Side-chain substitutions in a nanobody against a Bacillaceae adenosyltransferase

The target is cob(I)yrinic acid a,c-diamide adenosyltransferase from Bacillaceae: MRLYTRTGDEGMTRVKGGKKAKDSVRVEAYGSCDELNCFVGRAVSLLTQTEHLDIRDDLTAIQHEIFDCASDLSNIRESAVFKVKKDRIDKLETLIDTYQKEVRQMNGSVTFPAPAQELVLCASIAKRIERKITTLHKEEQINEIVLAYMNRLSDLLNISAKVVSVRGNAG

The starting binder is a nanobody of 116 residues: EVQLVESGGGLVQAGGSLRLFCAASGFTFSDYWMAWLRQAPGKRREWVALIYPDGEIYYADSVKDRFTISRDNAKNTVSLQMNSLKPEDTAIYFCARKGPLSPLLWGQGTQVTVSS

Here is the predicted structure of the unmutated complex.
């Protein structure tokens, strides 16, 4: 199979259950998930210190969940069975609360190392995707859990950057 | 109920050796990566060693080549062999577990004191 297809040459692309114009809000939303995953992958590649491996592995798992978010966003089938469930939101919230407690217990100055900078960028991209999903939701049915997921993901990415900053300062 | 119980701490002379043990219960041990962390008086908690379910191992630079982490999935235990101990290794040592997208959990710790 060739790397390219020609189905996109007409300004159309495939979604689950049909085709949509490439510039539609739906296509923009799930297409932006690929961009986010690339930048999360950059952050993962920079988290090489032992004290950052827990965050690295969280982010690697998040990359699979972003893929599932994109898959659910691309699914316009009337009988859609969605991959992203509420339990994934609960896990993000628990992790956010745990990292926030760690950051609040740290005193002293902080740095802003390269992996933290990448994570803040990732958070900004997740917020942009959340806005696109919000616009989409006004006009079309979606898995609403994906909207909540992106909101929480931006919070997790921001707090992860702070954890990386404070742990790097400690050693 | 998840439990991590550390043991094997104590007083040791500089240059000596000590072996720490962690008994784990209340979860599927083989699914989680296990770690040792330590906290010296007046200092922040620091990562010492980490061992993945598949046996991949990481160490902090300060303990590399002196400490050895191992796990026994049949007995649900993690151990830390500490050789060539230095006064700066004095700390409370905590056993911890982590899975992807789940919070780090740790036990009550065991005291290691290295006298000069």
């Amino acid at each position: 199979m060739r790397l390219y297809t020609r189905t996109g040459d007409e300004g159309m692309t495939r979604v689950k259950g049909g085709k949509k114009a490439k510039d539609s809000v739906r296509v923009e939303a799930y297409g932006s998930c690929d961009e986010l995953n690339c930048f999360v992958g950059r952050a993962v590649s920079l988290l090489t210190q032992t004290e950052h491996l827990d965050i690295r592995d969280d982010l690697t798992a998040i990359q699979h969940e972003i893929f599932d978010c994109a898959s659910d966003l691309s699914n316009i089938r009337e009988s859609a069975v969605f991959k992203v469930k509420k339990d994934r939101i609960d896990k993000l919230e628990t992790l956010i609360d745990t990292y926030q407690k760690e950051v609040r217990q740290m005193n002293g100055s902080v740095t802003f190392p390269a992996p933290a900078q990448e994570l803040v960028l990732c958070a900004s991209i997740a917020k942009r995707i959340e806005r696109k999903i919000t616009t989409l939701h006004k006009e079309e049915q979606i898995n609403e859990i994906v909207l909540a997921y992106m909101n929480r993901l931006s919070d997790l990415l921001n707090i992860s950057a702070k954890v990386v900053s404070v742990r790097g300062n400690a050693g | 109920e998840v439990q991590l119980v550390e043991s094997g701490g104590g007083l040791v002379q500089a240059g000596g050796s000590l072996r720490l043990f962690c008994a784990a219960s209340g979860f599927t041990f083989s699914d989680y990566w296990m770690a040792w962390l330590r906290q010296a008086p007046g200092k922040r908690r620091e990562w010492v060693a980490l061992i993945y379910p598949d046996g991949e191992i990481y160490y902090a630079d300060s303990v590399k080549d002196r400490f050895t982490i191992s796990r026994d999935n049949a007995k649900n235990t993690v151990s830390l062999q500490m050789n060539s101990l230095k006064p700066e290794d004095t700390a409370i040592y905590f056993c911890a577990r982590k899975g992807p997208l789940s919070p780090l959990l740790w036990g009550q710790g065991t005291q290691v004191t290295v006298s000069s």

Numbering runs sequentially along each chain, with no antibody scheme. The site is mostly helical. One stretch of the target presents Leu53, Arg56 and the acidic Asp54, Asp57 and Asp58, followed by the nonpolar Ala61 and Ile62, with Glu65 beyond. Another supplies Thr94, Leu95 and Thr98, and a loop contributes Thr50 and Glu51. The nanobody meets this surface with its three binding loops, CDR1 to CDR3, and with framework residues Arg44 and Trp47.

Nobody has measured binding here, and every structure and outcome comes from a prediction model. Each mutant is made from, and compared with, the running best, which begins as the starting design.

The first mutant has histidine in place of both Trp33 in CDR1 and Leu101 in CDR3. Think of the pair as a large downgrade to predicted binding. In the starting design, Trp33 rests against the target's Asp54, while Leu101 lies against Asp58, Ala61 and Ile62 and hydrogen-bonds to Asp58 through its backbone. The mutant cannot be placed reliably on the target, so there are no new contacts to read, and neither histidine can be blamed alone.

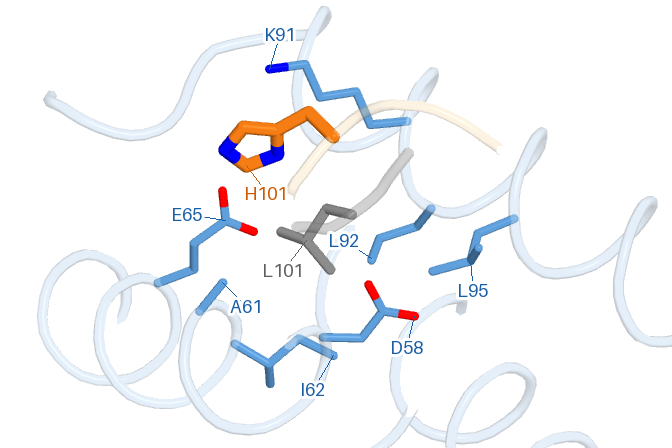
Histidine in place of Leu101, overlaid on the earlier pose near the target's Asp58, Ala61 and Ile62, with the old side chain gray, the new one orange and target residues blue. Only one of the repeated predictions is pictured each time, with dashes for its possible hydrogen bonds; the text follows the consensus of the predictions, so the two can differ.

With asparagine in place of Tyr59 in CDR2 and glutamate in place of Ser102 in CDR3, the target is predicted to be bound better than by the running best. Position 59 keeps its backbone hydrogen bond to the target's Thr50, and position 102 still only grazes Asp58 and Leu95. The binder's Leu50 gains contact with Thr50, but little else explains the result. Both substitutions are carried forward.

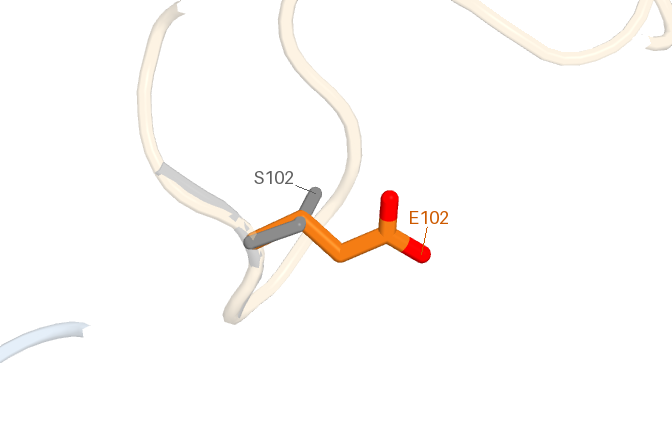
Glutamate in place of Ser102, with no target residue near enough to be drawn.

Valine in place of Leu50 together with histidine in place of Tyr58, both in CDR2, is a predicted gain for binding. The shorter valine keeps contact with the target's Leu53 but lets go of Thr50, and histidine leans on Leu53 as tyrosine does. Smaller side chains may fit more comfortably around that leucine, although the contacts show no clear cause. The pair joins the running best.

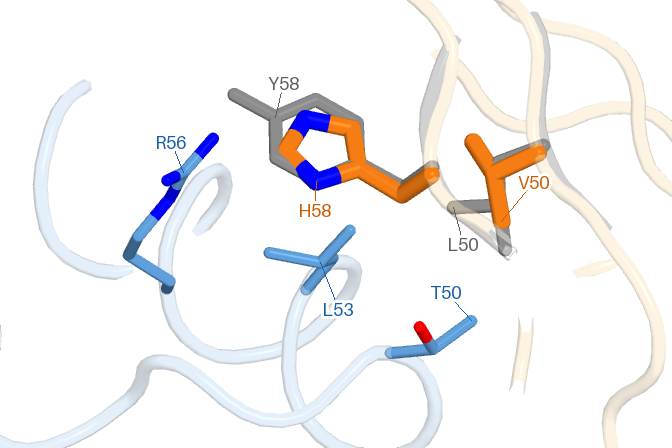
Valine in place of Leu50 and histidine in place of Tyr58, beside the target's Thr50, Leu53 and Arg56.

The mutant with tyrosine back in place of Asn59 behaves in the model much like the running best. The hydrogen bond to the target's Thr50 survives, as it uses the binder's backbone, and the binder's Trp47 picks up contact with Thr50. This hints that the earlier gain owes more to Glu102 than to Asn59, though the background has since changed. Asn59 stays.

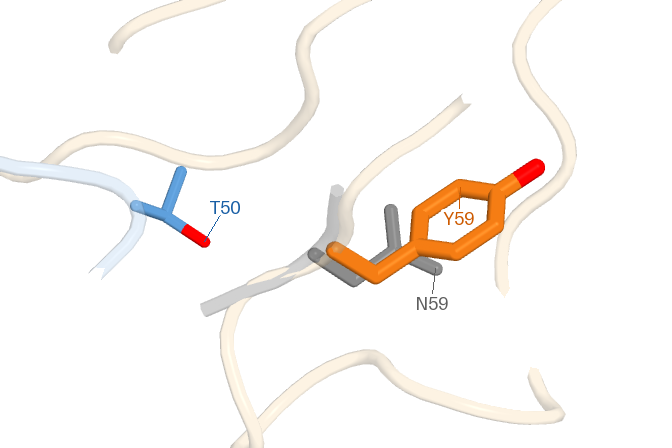
Tyrosine in place of Asn59, next to the target's Thr50.

With glutamate in place of Tyr52 in CDR2, the predicted interaction is undermined. In the running best, this tyrosine hydrogen-bonds to the target's Arg56 and Asp57 and also lies against Asp57. Glutamate forms a salt bridge with Arg56 but gives up Asp57, whose charge it shares. An exposed salt bridge is apparently a poor trade for a side chain that engages both neighbours.

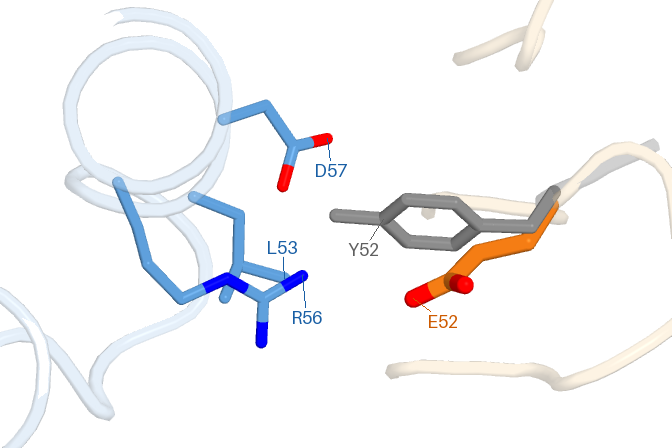
Glutamate in place of Tyr52, near the target's Leu53, Arg56 and Asp57.

The modelled interaction suffers when the mutant has methionine in place of Tyr52. Methionine merely brushes the target's Leu53, and the hydrogen bonds to Arg56 and Asp57 disappear. No charge is introduced here, so the loss of tyrosine's own contacts is the likely common cause in both mutants. Tyr52 remains.

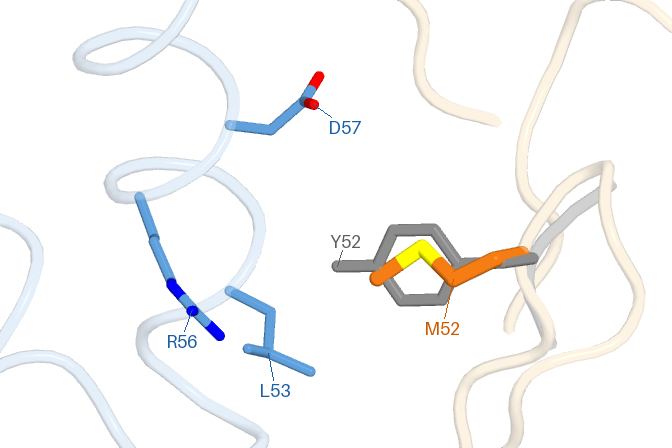
Methionine in place of Tyr52, with the target's Leu53, Arg56 and Asp57.

Think of glutamate in place of Leu101 as a severe downgrade to expected binding. Leucine here touches the target's Asp58, Ala61, Ile62, Glu65 and Leu95. Glutamate keeps the backbone bond to Asp58 and still reaches Ala61, Ile62 and Leu95, but brings a negative charge close to Glu65. Repulsion, plus the cost of drawing a carboxylate out of water onto a greasy patch, probably accounts for the loss.

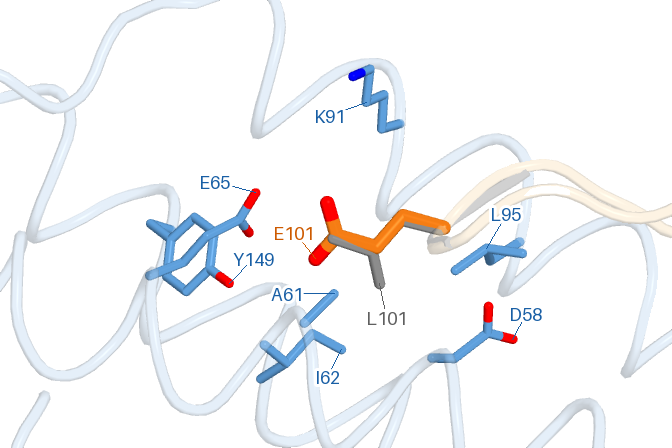
Glutamate in place of Leu101, among target residues including Ala61, Ile62, Glu65 and Leu95.

With asparagine in place of Lys98 and leucine in place of Glu102, both in CDR3, the target is expected to be bound far worse than by the running best. Lys98 lies along the target's Asp54 and forms a salt bridge with Asp58, whereas the short, neutral asparagine hardly reaches Asp54. Position 102 stays peripheral, and the binder's Val50 loses contact with Leu53. The missing salt bridge is the likeliest cause, but the substitutions are not tested separately.

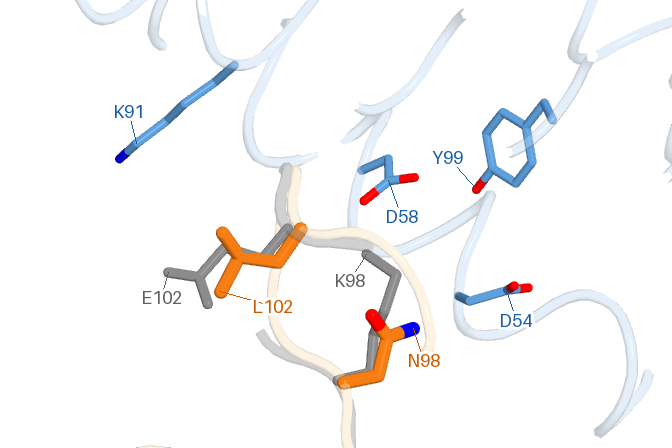
Asparagine in place of Lys98 and leucine in place of Glu102, with the target's Asp54, Asp58, Lys91 and Tyr99.

Lysine in place of Tyr52, combined with asparagine in place of Pro103 in CDR3, is a predicted loss for binding. Lysine finds no lasting partner, despite the acidic surface nearby. Proline sits against the target's Thr94 and Thr98, while asparagine touches and hydrogen-bonds to Thr98 but leaves Thr94. The binder's Trp33 gains contact with Leu53 and Asp57. Losing Tyr52 could be enough to explain this result, so the effect of Asn103 remains unclear.

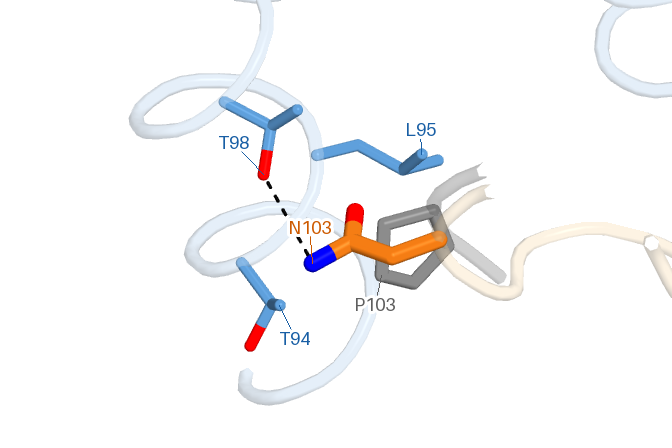
Asparagine in place of Pro103, facing the target's Thr94, Leu95 and Thr98.

The mutant with methionine in place of Trp33 behaves in the model as an improved binder. Methionine keeps the contact with the target's Asp54 but lacks the hydrogen bond that tryptophan makes to Asp57 in the running best, and the binder's Val50 loses touch with Leu53. These losses do not explain a gain, though a slimmer, flexible side chain may settle more easily here. Met33 is carried forward.

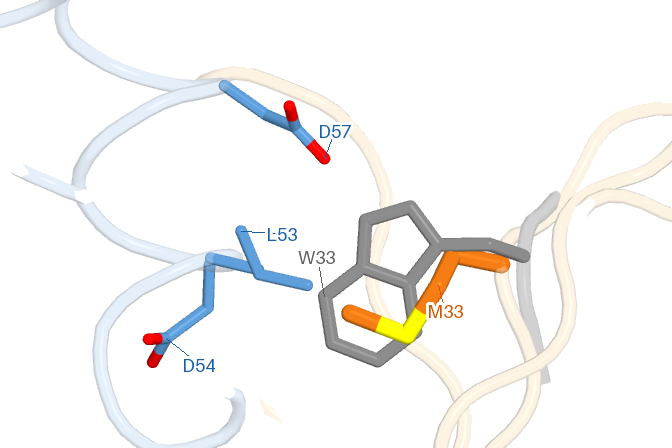
Methionine in place of Trp33, near the target's Leu53, Asp54 and Asp57.

With lysine in place of Leu101, the predicted interaction is badly undermined. Leucine's contacts with the target's Asp58, Ala61 and Ile62 vanish, and lysine makes no stable ones of its own. The whole nanobody shifts, and its Met33 leaves Asp54. Since glutamate also fares poorly, this spot seems to reject charge of either sign.

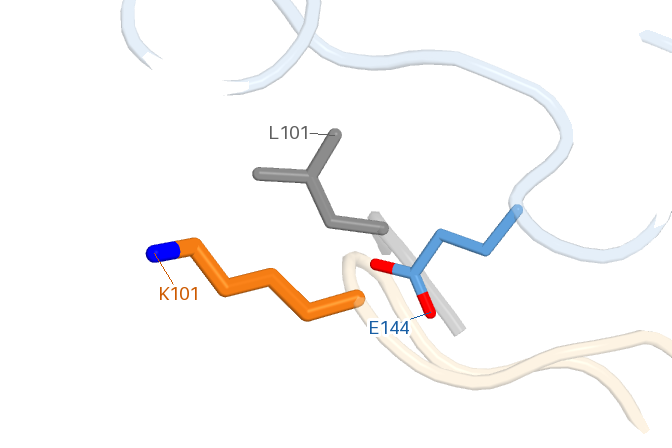
Lysine in place of Leu101, with the old binder overlaid on the new pose and the target's Glu144 drawn.

The computed interaction is essentially unaffected when the mutant has methionine in place of Leu101. Methionine preserves the backbone bond and the contacts with the target's Asp58, Ala61 and Ile62, and extends to Leu92 and Leu95. A nonpolar chain of similar size evidently does the same job, and the extra reach brings no clear benefit. Leu101 stays.

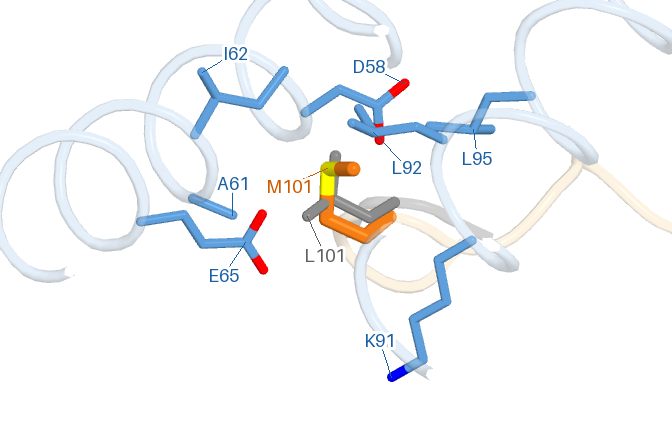
Methionine in place of Leu101, among target residues including Ala61, Ile62, Leu92 and Leu95.

Think of serine in place of Leu101 as a downgrade to predicted binding. The backbone bond to the target's Asp58 persists, but serine is too short to cover Ala61 and Ile62. The loss is milder than with glutamate or lysine, suggesting that leaving this patch bare costs less than putting a charge on it.

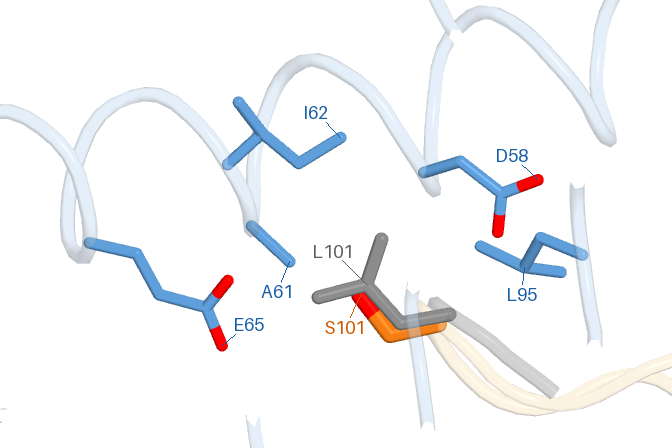
Serine in place of Leu101, near the target's Asp58, Ala61 and Ile62.

With arginine in place of Asn59 and alanine in place of Pro100 in CDR3, the target is predicted to be bound about as well as by the running best. Arginine keeps the backbone bond to the target's Thr50, and alanine, like proline, only skims Asp57, Asp58 and Ala61. The binder's Leu101 adds contact with Glu65. Neither substituted side chain seems to do much at the interface, and neither is kept.

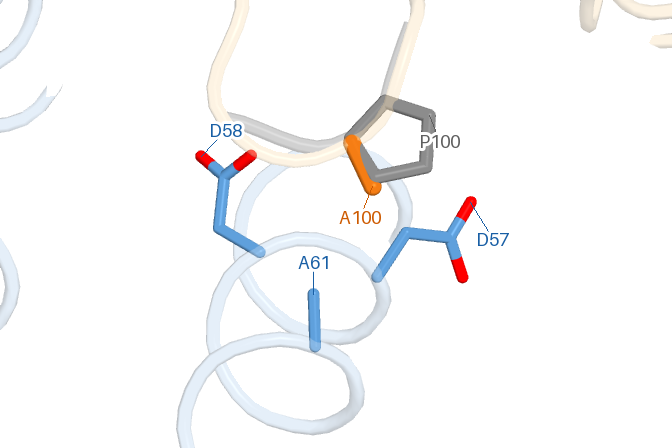
Alanine in place of Pro100, beside the target's Asp57, Asp58 and Ala61.

Tyrosine in place of both Asn59 and Leu101 is a large predicted loss for binding. Both backbone bonds survive. Tyr101 leaves the target's Ala61 and no longer rests against Asp58, instead touching Ile62, Glu65, Lys91, Leu92 and Leu95 and hydrogen-bonding to Glu65 and Tyr149. The binder's Trp47 and Val50 gain contact with Thr50 and Leu53, respectively. Tyr59 alone is neutral in an earlier background, so suspicion falls on Tyr101, whose rigid ring may be too bulky. A longer list of contacts need not mean a better fit.

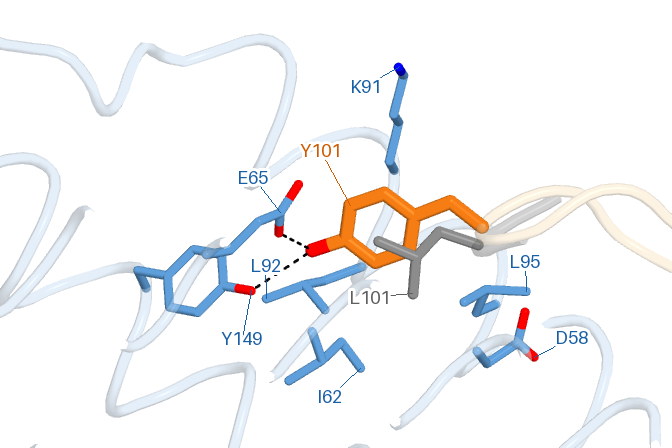
Tyrosine in place of Leu101, among target residues including Ile62, Glu65, Leu95 and Tyr149.

The mutant with arginine in place of both Val50 and Pro103 behaves in the model as a severely compromised binder. Val50 touches the target's Thr50 in the running best, and Arg50 adds a hydrogen bond to that residue's backbone and contact with Leu53. Arg103 keeps Thr94 but loses Thr98. Elsewhere, the binder's Met33 leaves Asp54 and its Leu101 reaches Glu65. Long, charged side chains may crowd places suited to compact ones, though either arginine could be responsible.

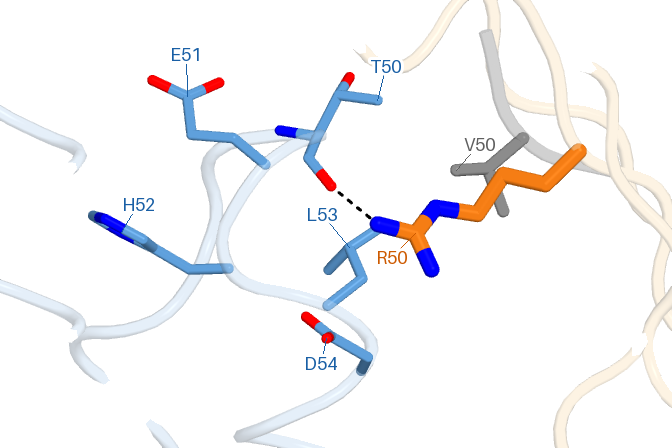
Arginine in place of the binder's Val50, near the target's Thr50, Glu51, Leu53 and Asp54.

With glutamine in place of Val50 and asparagine in place of Tyr52, the modelled interaction is deeply undermined. Glutamine touches the target's Leu53 instead of Thr50. Asparagine scarcely reaches Asp57, and tyrosine's hydrogen bonds to Arg56 and Asp57 are gone. The drop exceeds that for single substitutions at position 52, so glutamine may add to the damage, but its share is not isolated.

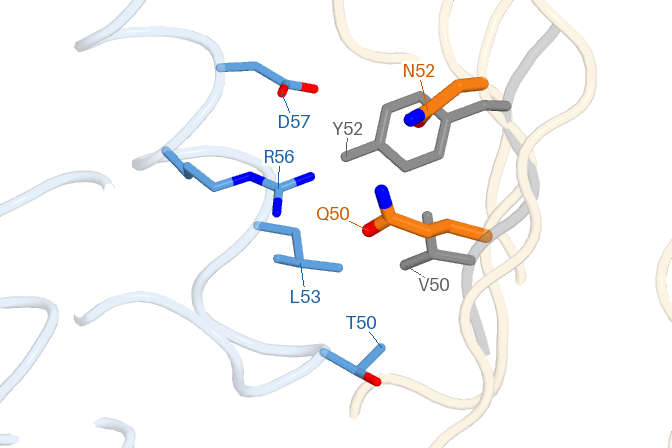
Glutamine in place of Val50 and asparagine in place of Tyr52, with the target's Thr50, Leu53, Arg56 and Asp57.

The predicted interaction is much the same when the mutant has serine in place of Asn59. The backbone bond to the target's Thr50 holds, as it does with tyrosine and arginine, so the side chain here seems to matter little. The running best is unchanged.

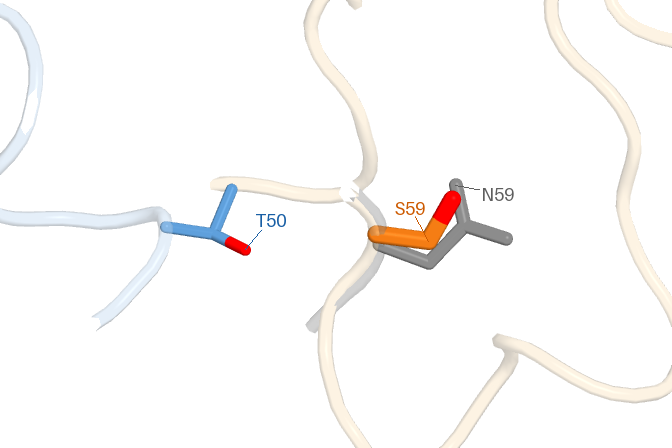
Serine in place of Asn59, next to the target's Thr50.

The overall best design carries Met33, Val50, His58, Asn59 and Glu102. It is predicted to bind far better than the starting design, and its interface is modelled with confidence.

Its sequence is: EVQLVESGGGLVQAGGSLRLFCAASGFTFSDYMMAWLRQAPGKRREWVAVIYPDGEIHNADSVKDRFTISRDNAKNTVSLQMNSLKPEDTAIYFCARKGPLEPLLWGQGTQVTVSS

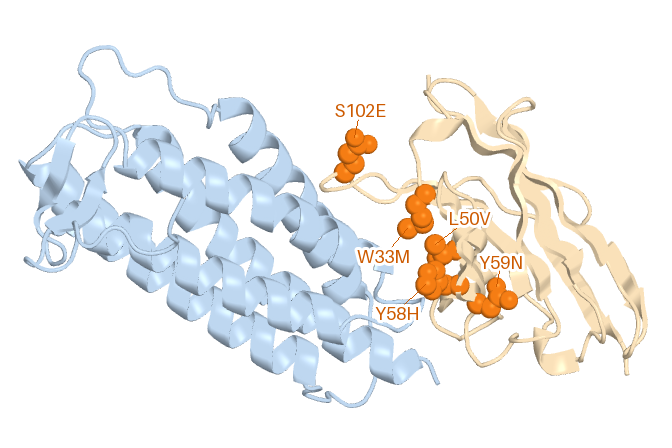
The final complex, with the target pale blue, the binder pale orange and the side chains that differ from the start as orange spheres.

The predictions favor a binder that preserves its main anchors. Position 101 needs a medium-sized nonpolar side chain, leucine or methionine, over the target's Ala61 and Ile62, with its backbone bonded to Asp58. Charge or a very small side chain should be avoided there, and probably a ring too. Position 52 favors tyrosine, which engages both Arg56 and Asp57. Lysine at 98, paired with the target's Asp58, and proline at 103, against Thr94 and Thr98, look worth keeping, although each is changed only alongside another substitution.

Around these anchors, the predictions favor methionine over tryptophan at position 33, beside the target's Asp54, and the compact pairing of Val50 and His58 near its Thr50 and Leu53. Long polar side chains at the binder's position 50 appear only in much poorer mutants. Position 59 works through its backbone and tolerates varied side chains, while Glu102 may help for reasons the contacts do not reveal. The framework's Arg44, against the target's Met106 and Val166, and Trp47, against Glu51 and Asp54, also contribute but are untested. Although the site is acidic, the predictions do not favor simply adding positive charge, and a new hydrogen bond or salt bridge does not make up for a lost anchor.